Scientist: The target is a BON domain-containing protein from a Chloroflexota bacterium: MTISRLTNWFGGKYDDDRLLAIVRHAIDADPLIAEPATLTVTVKKGVITIDGVVHRAAEKDRIEGVVRNALRTIGIKFDRVVNDLRMVNQPQPR

The starting nanobody, numbered sequentially along its chain, is: QVQLVETGGGLVQPGGSLRLSCTASGFTNYWNIFTWYRQAPGKQRELVAVIFSEFEIVNYTDSVRGRFTISRDNTKNMVYLQMNSLKPEDTAVYYCNVLQGSSWGQGTQVTVSS

The two are predicted to dock like this:
């Protein structure tokens, strides 16, 4: 009858849908992000995760900066940004 | 390329009102987050208000909260700043921009003086 997940229902102090919308629009609107549609953004309990492959190291940093600037300018509450972007690499393990 | 034109500034007495307008052109519809900034003489440009109307998000700097209202007409790419109960410290050049906009318009001068 009673389940332990009742406390999780009160843990929704983050607006994950709005966070996702802000971050997605910021990425899509930036003219120096080459392939924004290939990047995946997920938001769960205020944790914003950015996944995908970038072709330049500077683009990885720019995407995180764009996201953080959007969140700061709007002034919306979030937990943290996780930058899981990877560079296109050609190393061959031996 | 985005072009932003600010209008509606002028000279007004303390306690008065002005409505600023921002016309955005030369872009696609993906620009959905709009800002107003202001710059007083000898000061840095500061954020005044932000709107993301699709998600009903507005925010204001504390010094204008309750006196200024940002709004957007999504069908015309027009952004407004209704400024009420104006004070001499609101005297500045006001600029609109889109989020991550790298260029600025000419701005519109607001002067609050007796």
């Amino acid at each position: 009858m009673t389940i332990s997940r009742l406390t999780n229902w009160f843990g929704g102090k983050y607006d994950d849908d709005r966070l996702l919308a802000i971050v997605r629009h910021a990425i899509d609107a930036d003219p120096l992000i080459a392939e924004p549609a290939t990047l995946t953004v997920t938001v769960k309990k205020g944790v914003i995760t950015i996944d995908g492959v970038v072709h330049r190291a500077a683009e990885k940093d720019r995407i995180e900066g764009v996201v953080r600037n959007a969140l700061r300018t709007i002034g919306i509450k979030f937990d943290r940004v996780v930058n899981d972007l990877r560079m296109v690499n050609q190393p061959q393990p031996r | 390329q985005v072009q932003l034109v600010e209008t509606g500034g002028g000279l007004v007495q303390p306690g008065g009102s002005l409505r600023l307008s921002c016309t955005a052109s030369g872009f696609t519809n993906y620009w959905n987050i709009f800002t107003w900034y202001r710059q007083a003489p000898g000061k840095q440009r500061e954020l005044v208000a932000v709107i993301f109307s699709e998600f009903e998000i507005v925010n204001y700097t504390d010094s204008v909260r309750g006196r200024f209202t940002i709004s957007r007409d999504n069908t015309k790419n027009m952004v407004y700043l209704q400024m009420n109960s104006l004070k001499p410290e609101d005297t500045a050049v006001y600029y609109c921009n889109v989020l991550q906009g790298s260029s600025w318009g000419q701005g519109t001068q607001v002067t609050v003086s007796s």

Colleague: All structures and effects on binding here are computed, not measured.

Scientist: What do E54T, F55Q and E56D do together in CDR2?

Colleague: Predicted affinity falls sharply. Originally, Phe55 rests against target Ala21 and makes a backbone hydrogen bond to target Arg18, while binder Glu54 and Glu56 hardly engage. The mutant cannot be placed reliably, and no single replacement can be blamed.

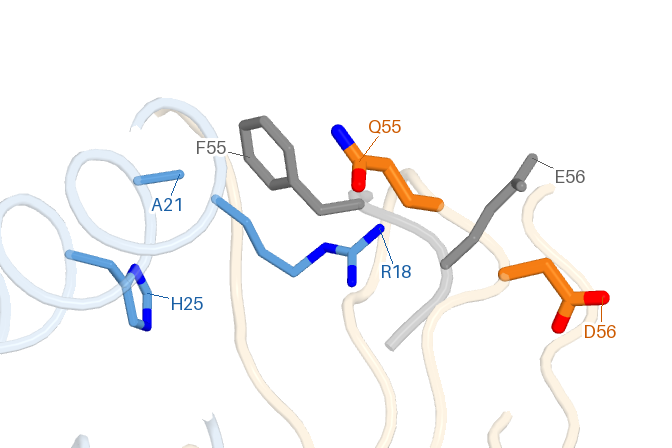
F55Q and E56D near target Arg18, Ala21 and His25, with old side chains gray, new ones orange and target residues blue. In every panel, a dashed line is a polar contact in that particular model; a bond that most other predictions lack is treated as absent in the text.

Scientist: And Q100N, in CDR3?

Colleague: Predicted affinity holds about level, so the start remains the running best. The shorter amide trades packing against target Val66 for a hydrogen bond to target Asn69, perhaps an even exchange.

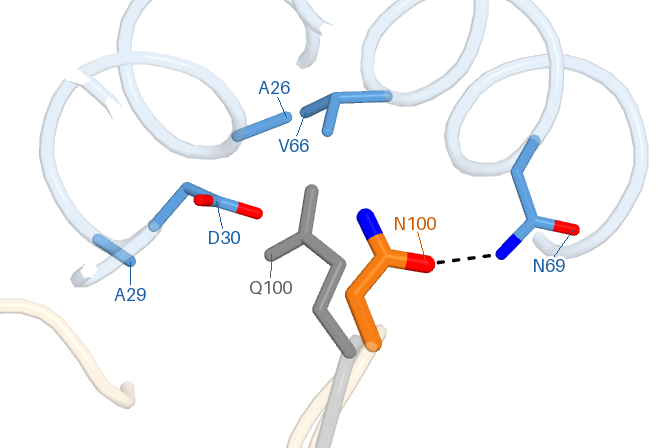
Q100N near target Val66 and Asn69.

Scientist: What about adding a hydroxyl in CDR2 with F52Y?

Colleague: That mutant is expected to be a much weaker binder. Phe52 lies across target Ala21, Ile22 and His25, whereas tyrosine keeps only Ile22. Binder Ile33 gains target Ile74, but binder Trp31 loses target Ala29. This largely nonpolar patch may accommodate a hydroxyl poorly.

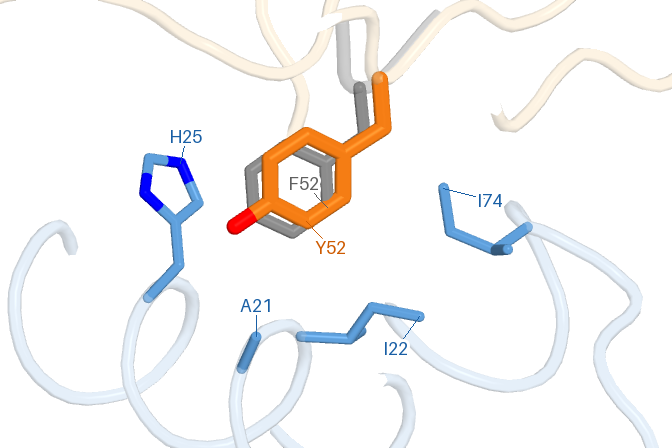
F52Y beside target Ala21, Ile22 and His25.

Scientist: How do Y30K, F52L and N59S fare?

Colleague: Predicted affinity falls steeply, with no dependable pose. The replacements alter CDR1's Tyr30, which touches target Ala29, remove the binder's Phe52 ring, and shorten Asn59, which hydrogen-bonds to target Ile74's backbone. Their effects cannot be separated.

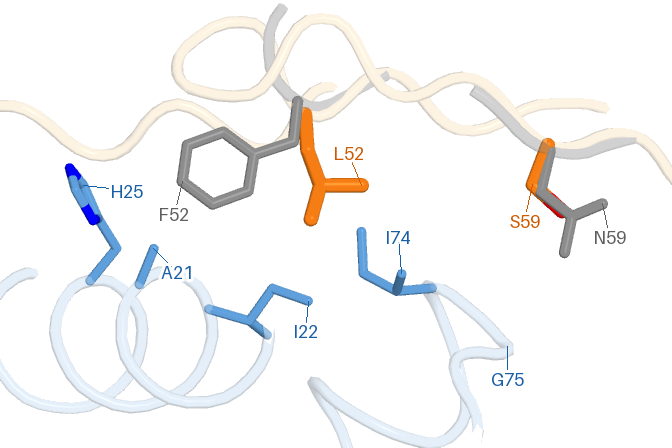
F52L and N59S laid onto the earlier pose, near target Ile22, His25 and Ile74.

Scientist: And Y30F alone?

Colleague: It is expected to bind about as well, and is not kept. The ring still meets target Ala29 and adds neighboring Asp28, while binder Trp31 loses its Ala29 contact. The hydroxyl seems dispensable.

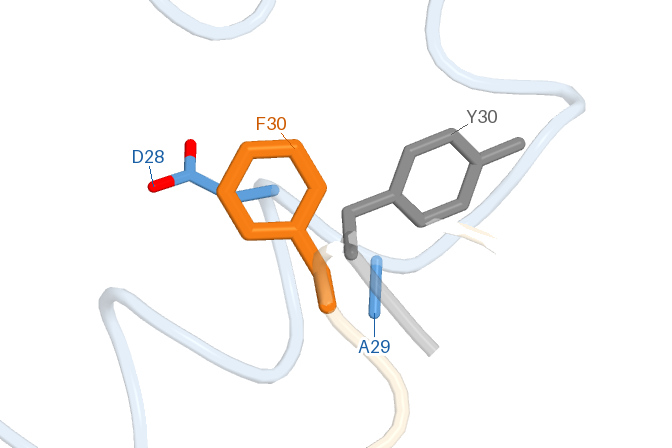
Y30F beside target Asp28 and Ala29.

Scientist: What happens with I57V in CDR2?

Colleague: There is a large fall in predicted affinity. Ile57 bridges target Arg18, Ile22 and Ile74. Valine, one carbon smaller, may fill that space poorly, though there is no reliable pose to confirm it.

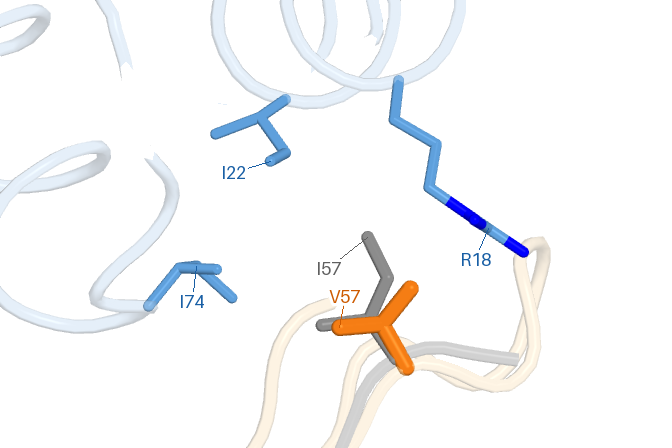
I57V laid onto the earlier pose, near target Arg18, Ile22 and Ile74.

Scientist: And W31I in CDR1?

Colleague: This is expected to be a weaker binder. Tryptophan leans on target Ala29, while isoleucine only grazes target His25. Binder Ile57 also loses target Ile74, so the cost may extend beyond CDR1.

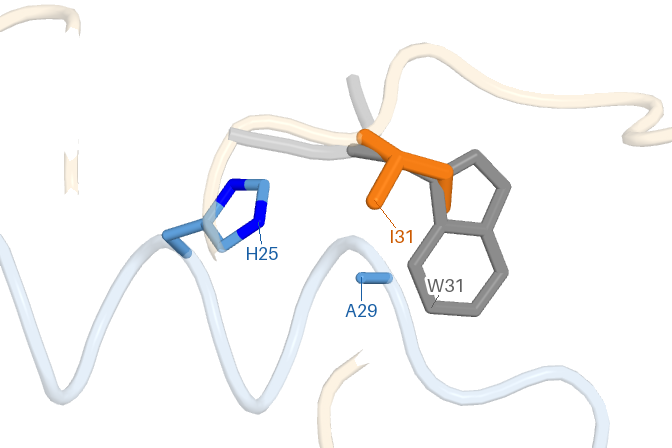
W31I near target His25 and Ala29.

Scientist: Suppose F52Y is paired with N59A?

Colleague: Predicted affinity falls far below the running best, and the pose is uncertain. Tyrosine is already unfavorable alone, and alanine lacks the amide that bonds to target Ile74's backbone, though its own cost is unknown.

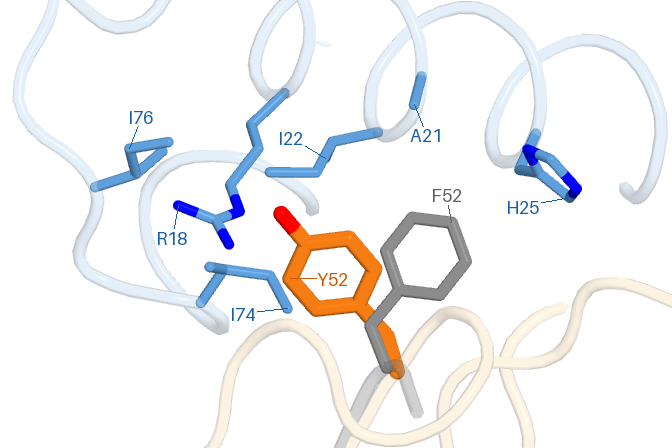
F52Y laid onto the earlier pose, near target Ala21, Ile22 and His25.

Scientist: What does I57F do?

Colleague: It is expected to make a much weaker binder. Phenylalanine retains target Arg18 and Ile74 but misses Ile22, and framework Leu47 loses target Thr73. Given the valine result, shape probably matters here as well as hydrophobicity.

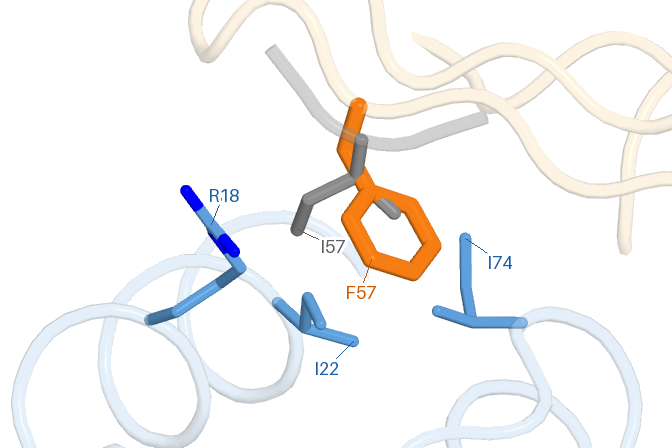
I57F among target Arg18, Ile22 and Ile74.

Scientist: And removing a side chain with W31G?

Colleague: Predicted affinity rises, making this the running best. Glycine gives up target Ala29 and merely brushes target His25, much as isoleucine does, so contacts don't explain the gain. Its backbone freedom may let CDR1 settle more comfortably.

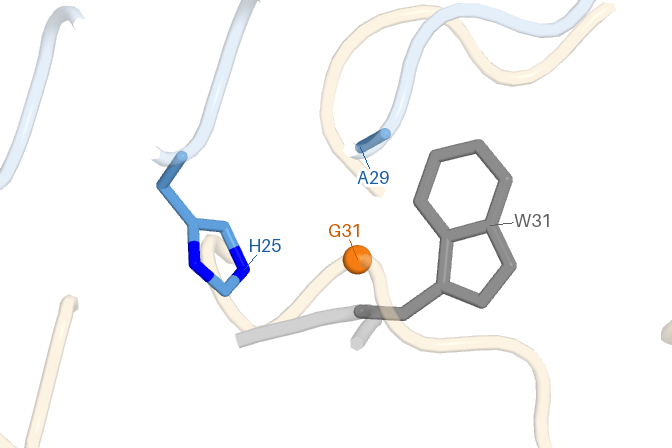
W31G near target His25 and Ala29.

Scientist: On that background, what about F55I, I57L and S102Y?

Colleague: Predicted affinity barely moves, and none is carried forward. Ile55 adds packing against target Arg18 and Ile22, and binder Glu56 gains a backbone hydrogen bond to that arginine. However, Leu57 keeps only target Ile74, binder Asn32 loses target His25, and CDR3's Tyr102 finds no lasting partner. Gains and losses may cancel.

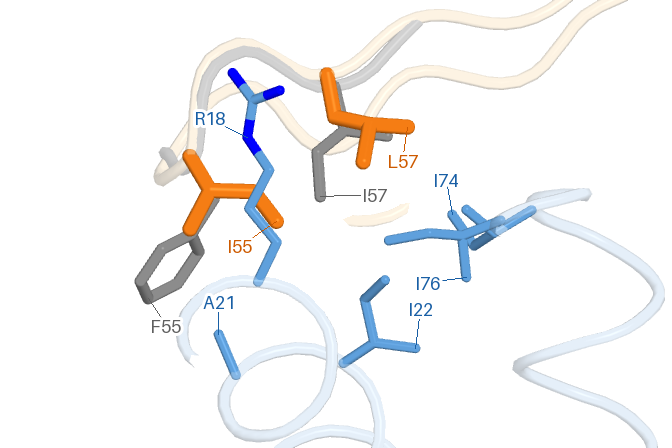
I57L and F55I near target Arg18, Ile22 and Ile74.

Scientist: How about G31I, E56W and L99K?

Colleague: A far weaker binder is expected, with no trustworthy pose. The binder loses flexible Gly31, gains bulk near target Arg18, and takes on a charge where Leu99 meets target Ala70 and Thr73. Any of these could contribute.

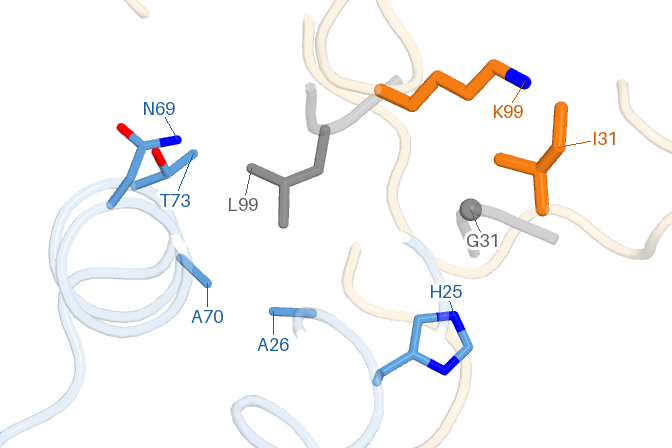
L99K and G31I laid onto the earlier pose, near target His25, Ala70 and Thr73.

Scientist: What comes of F52V?

Colleague: Predicted affinity falls heavily. Valine touches target Ile74 instead of Ala21, Ile22 and His25. Binder Phe55 loses its backbone hydrogen bond, and binder Ile57 loses target Ile22 and Ile74, suggesting that the ring helps seat the whole loop.

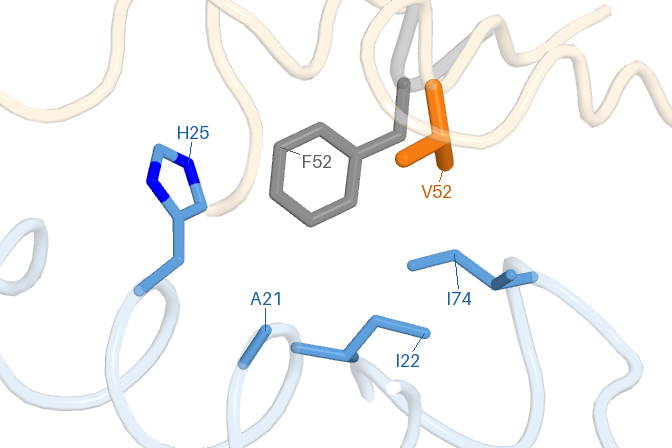
F52V near target Ala21, Ile22, His25 and Ile74.

Scientist: And Q100Y?

Colleague: The mutant is expected to be a weaker binder. In the running best, Gln100 only skims target Ala26, Asp30 and Val66. Tyrosine presses against that alanine and valine and hydrogen-bonds to the valine's backbone, but the pose shifts. Accommodating the ring may compromise the overall fit.

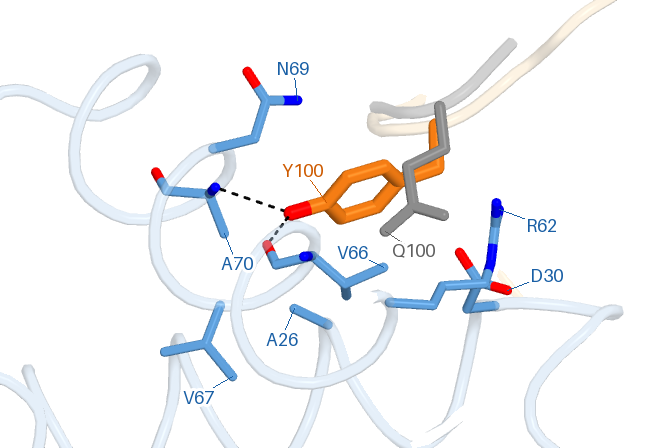
Q100Y near target Ala26, Asp30 and Val66.

Scientist: What about F55I, L99I and Q100G together?

Colleague: Predicted affinity rises, and all three join the running best. Ile55 keeps the backbone hydrogen bond and covers target Arg18, Ala21 and Ile22, although binder Ile57 loses that last contact. Ile99 exchanges target Ala70 for Ala26 while retaining Thr73, and Gly100 lightly touches target Ala29 and Pro31. Branched side chains may suit these helices, but no replacement earns individual credit.

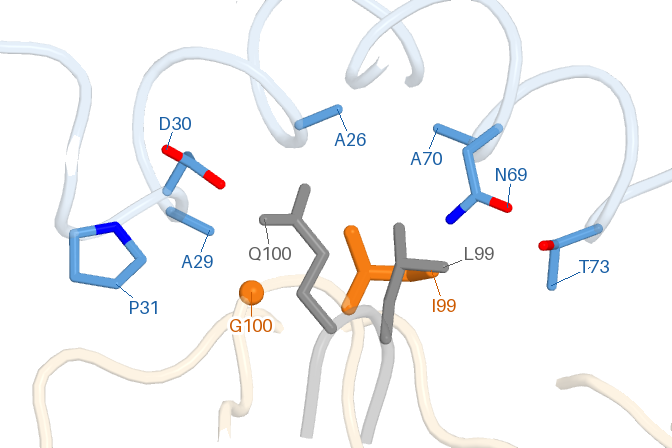
L99I and Q100G near target Ala26, Ala29, Pro31 and Thr73.

Scientist: How does F52Y behave in this setting?

Colleague: Predicted affinity falls sharply. Phe52 here touches target Ile22 and His25; tyrosine keeps both and adds Ala21, while binder Ile57 regains target Ile22. The contacts don't account for the loss, which might reflect the cost of stripping water from the hydroxyl.

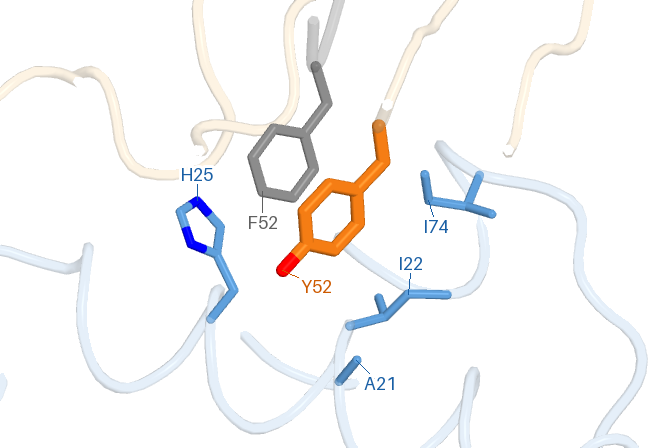
F52Y beside target Ala21, Ile22 and His25.

Scientist: And Y30K with S102Y?

Colleague: This is expected to be a stronger binder, and becomes the running best. Binder position 30 has no stable contact before or after. Unlike the unengaged serine, Tyr102 hydrogen-bonds to target Asp30 and Arg62 and lies against target Asp30, Pro31 and Leu32. Binder Ile33 also gains a backbone hydrogen bond to target His25. Tyrosine plausibly drives the gain, but it is never changed alone and finds no partner in the earlier combination.

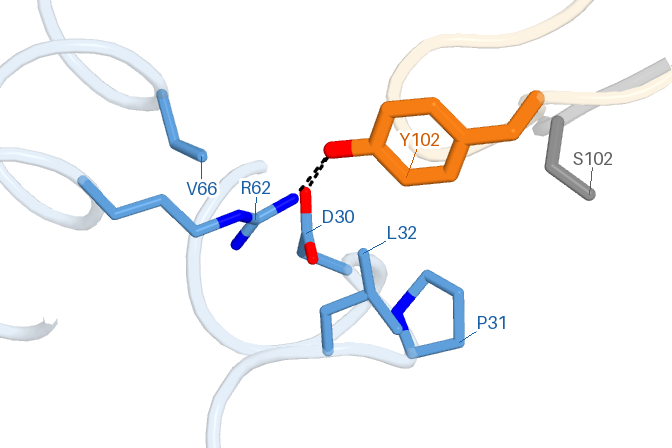
S102Y near target Asp30, Pro31, Leu32 and Arg62.

Scientist: Which design is best overall?

Colleague: The one carrying Y30K, W31G, F55I, L99I, Q100G and S102Y, which has a confidently modelled interface and is expected to be a far stronger binder than the start: QVQLVETGGGLVQPGGSLRLSCTASGFTNKGNIFTWYRQAPGKQRELVAVIFSEIEIVNYTDSVRGRFTISRDNTKNMVYLQMNSLKPEDTAVYYCNVIGGYSWGQGTQVTVSS

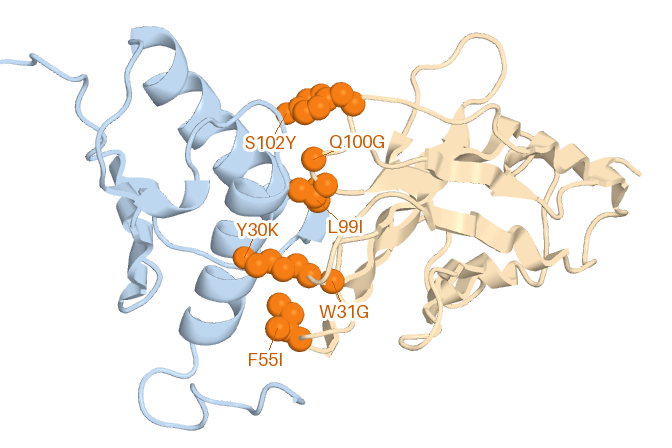
The final complex, with the target pale blue, the binder pale orange and changed side chains as orange spheres.

Scientist: So what does this target want from a binder?

Colleague: The predictions favor closely fitted nonpolar side chains against its helices. Binder Phe52, Ile55 and Ile57 cover the patch around target Ile22 and Ile74, while binder Leu47, Val50 and Ile99 gather around target Thr73.

Hydrogen bonds complete the fit. Binder positions 55 and 56 make backbone bonds to target Arg18, binder Gly31 and Ile33 do so to target His25, and binder Asn59 reaches target Ile74's backbone. In CDR3, Tyr102 offers a ring and hydroxyl suited to the mixed surface around target Asp30.

The predictions also favor glycine at binder position 31 and allow it at 100. They argue against tyrosine or valine at 52, valine or phenylalanine at 57, isoleucine at 31 and tyrosine at 100, even where a replacement adds contacts.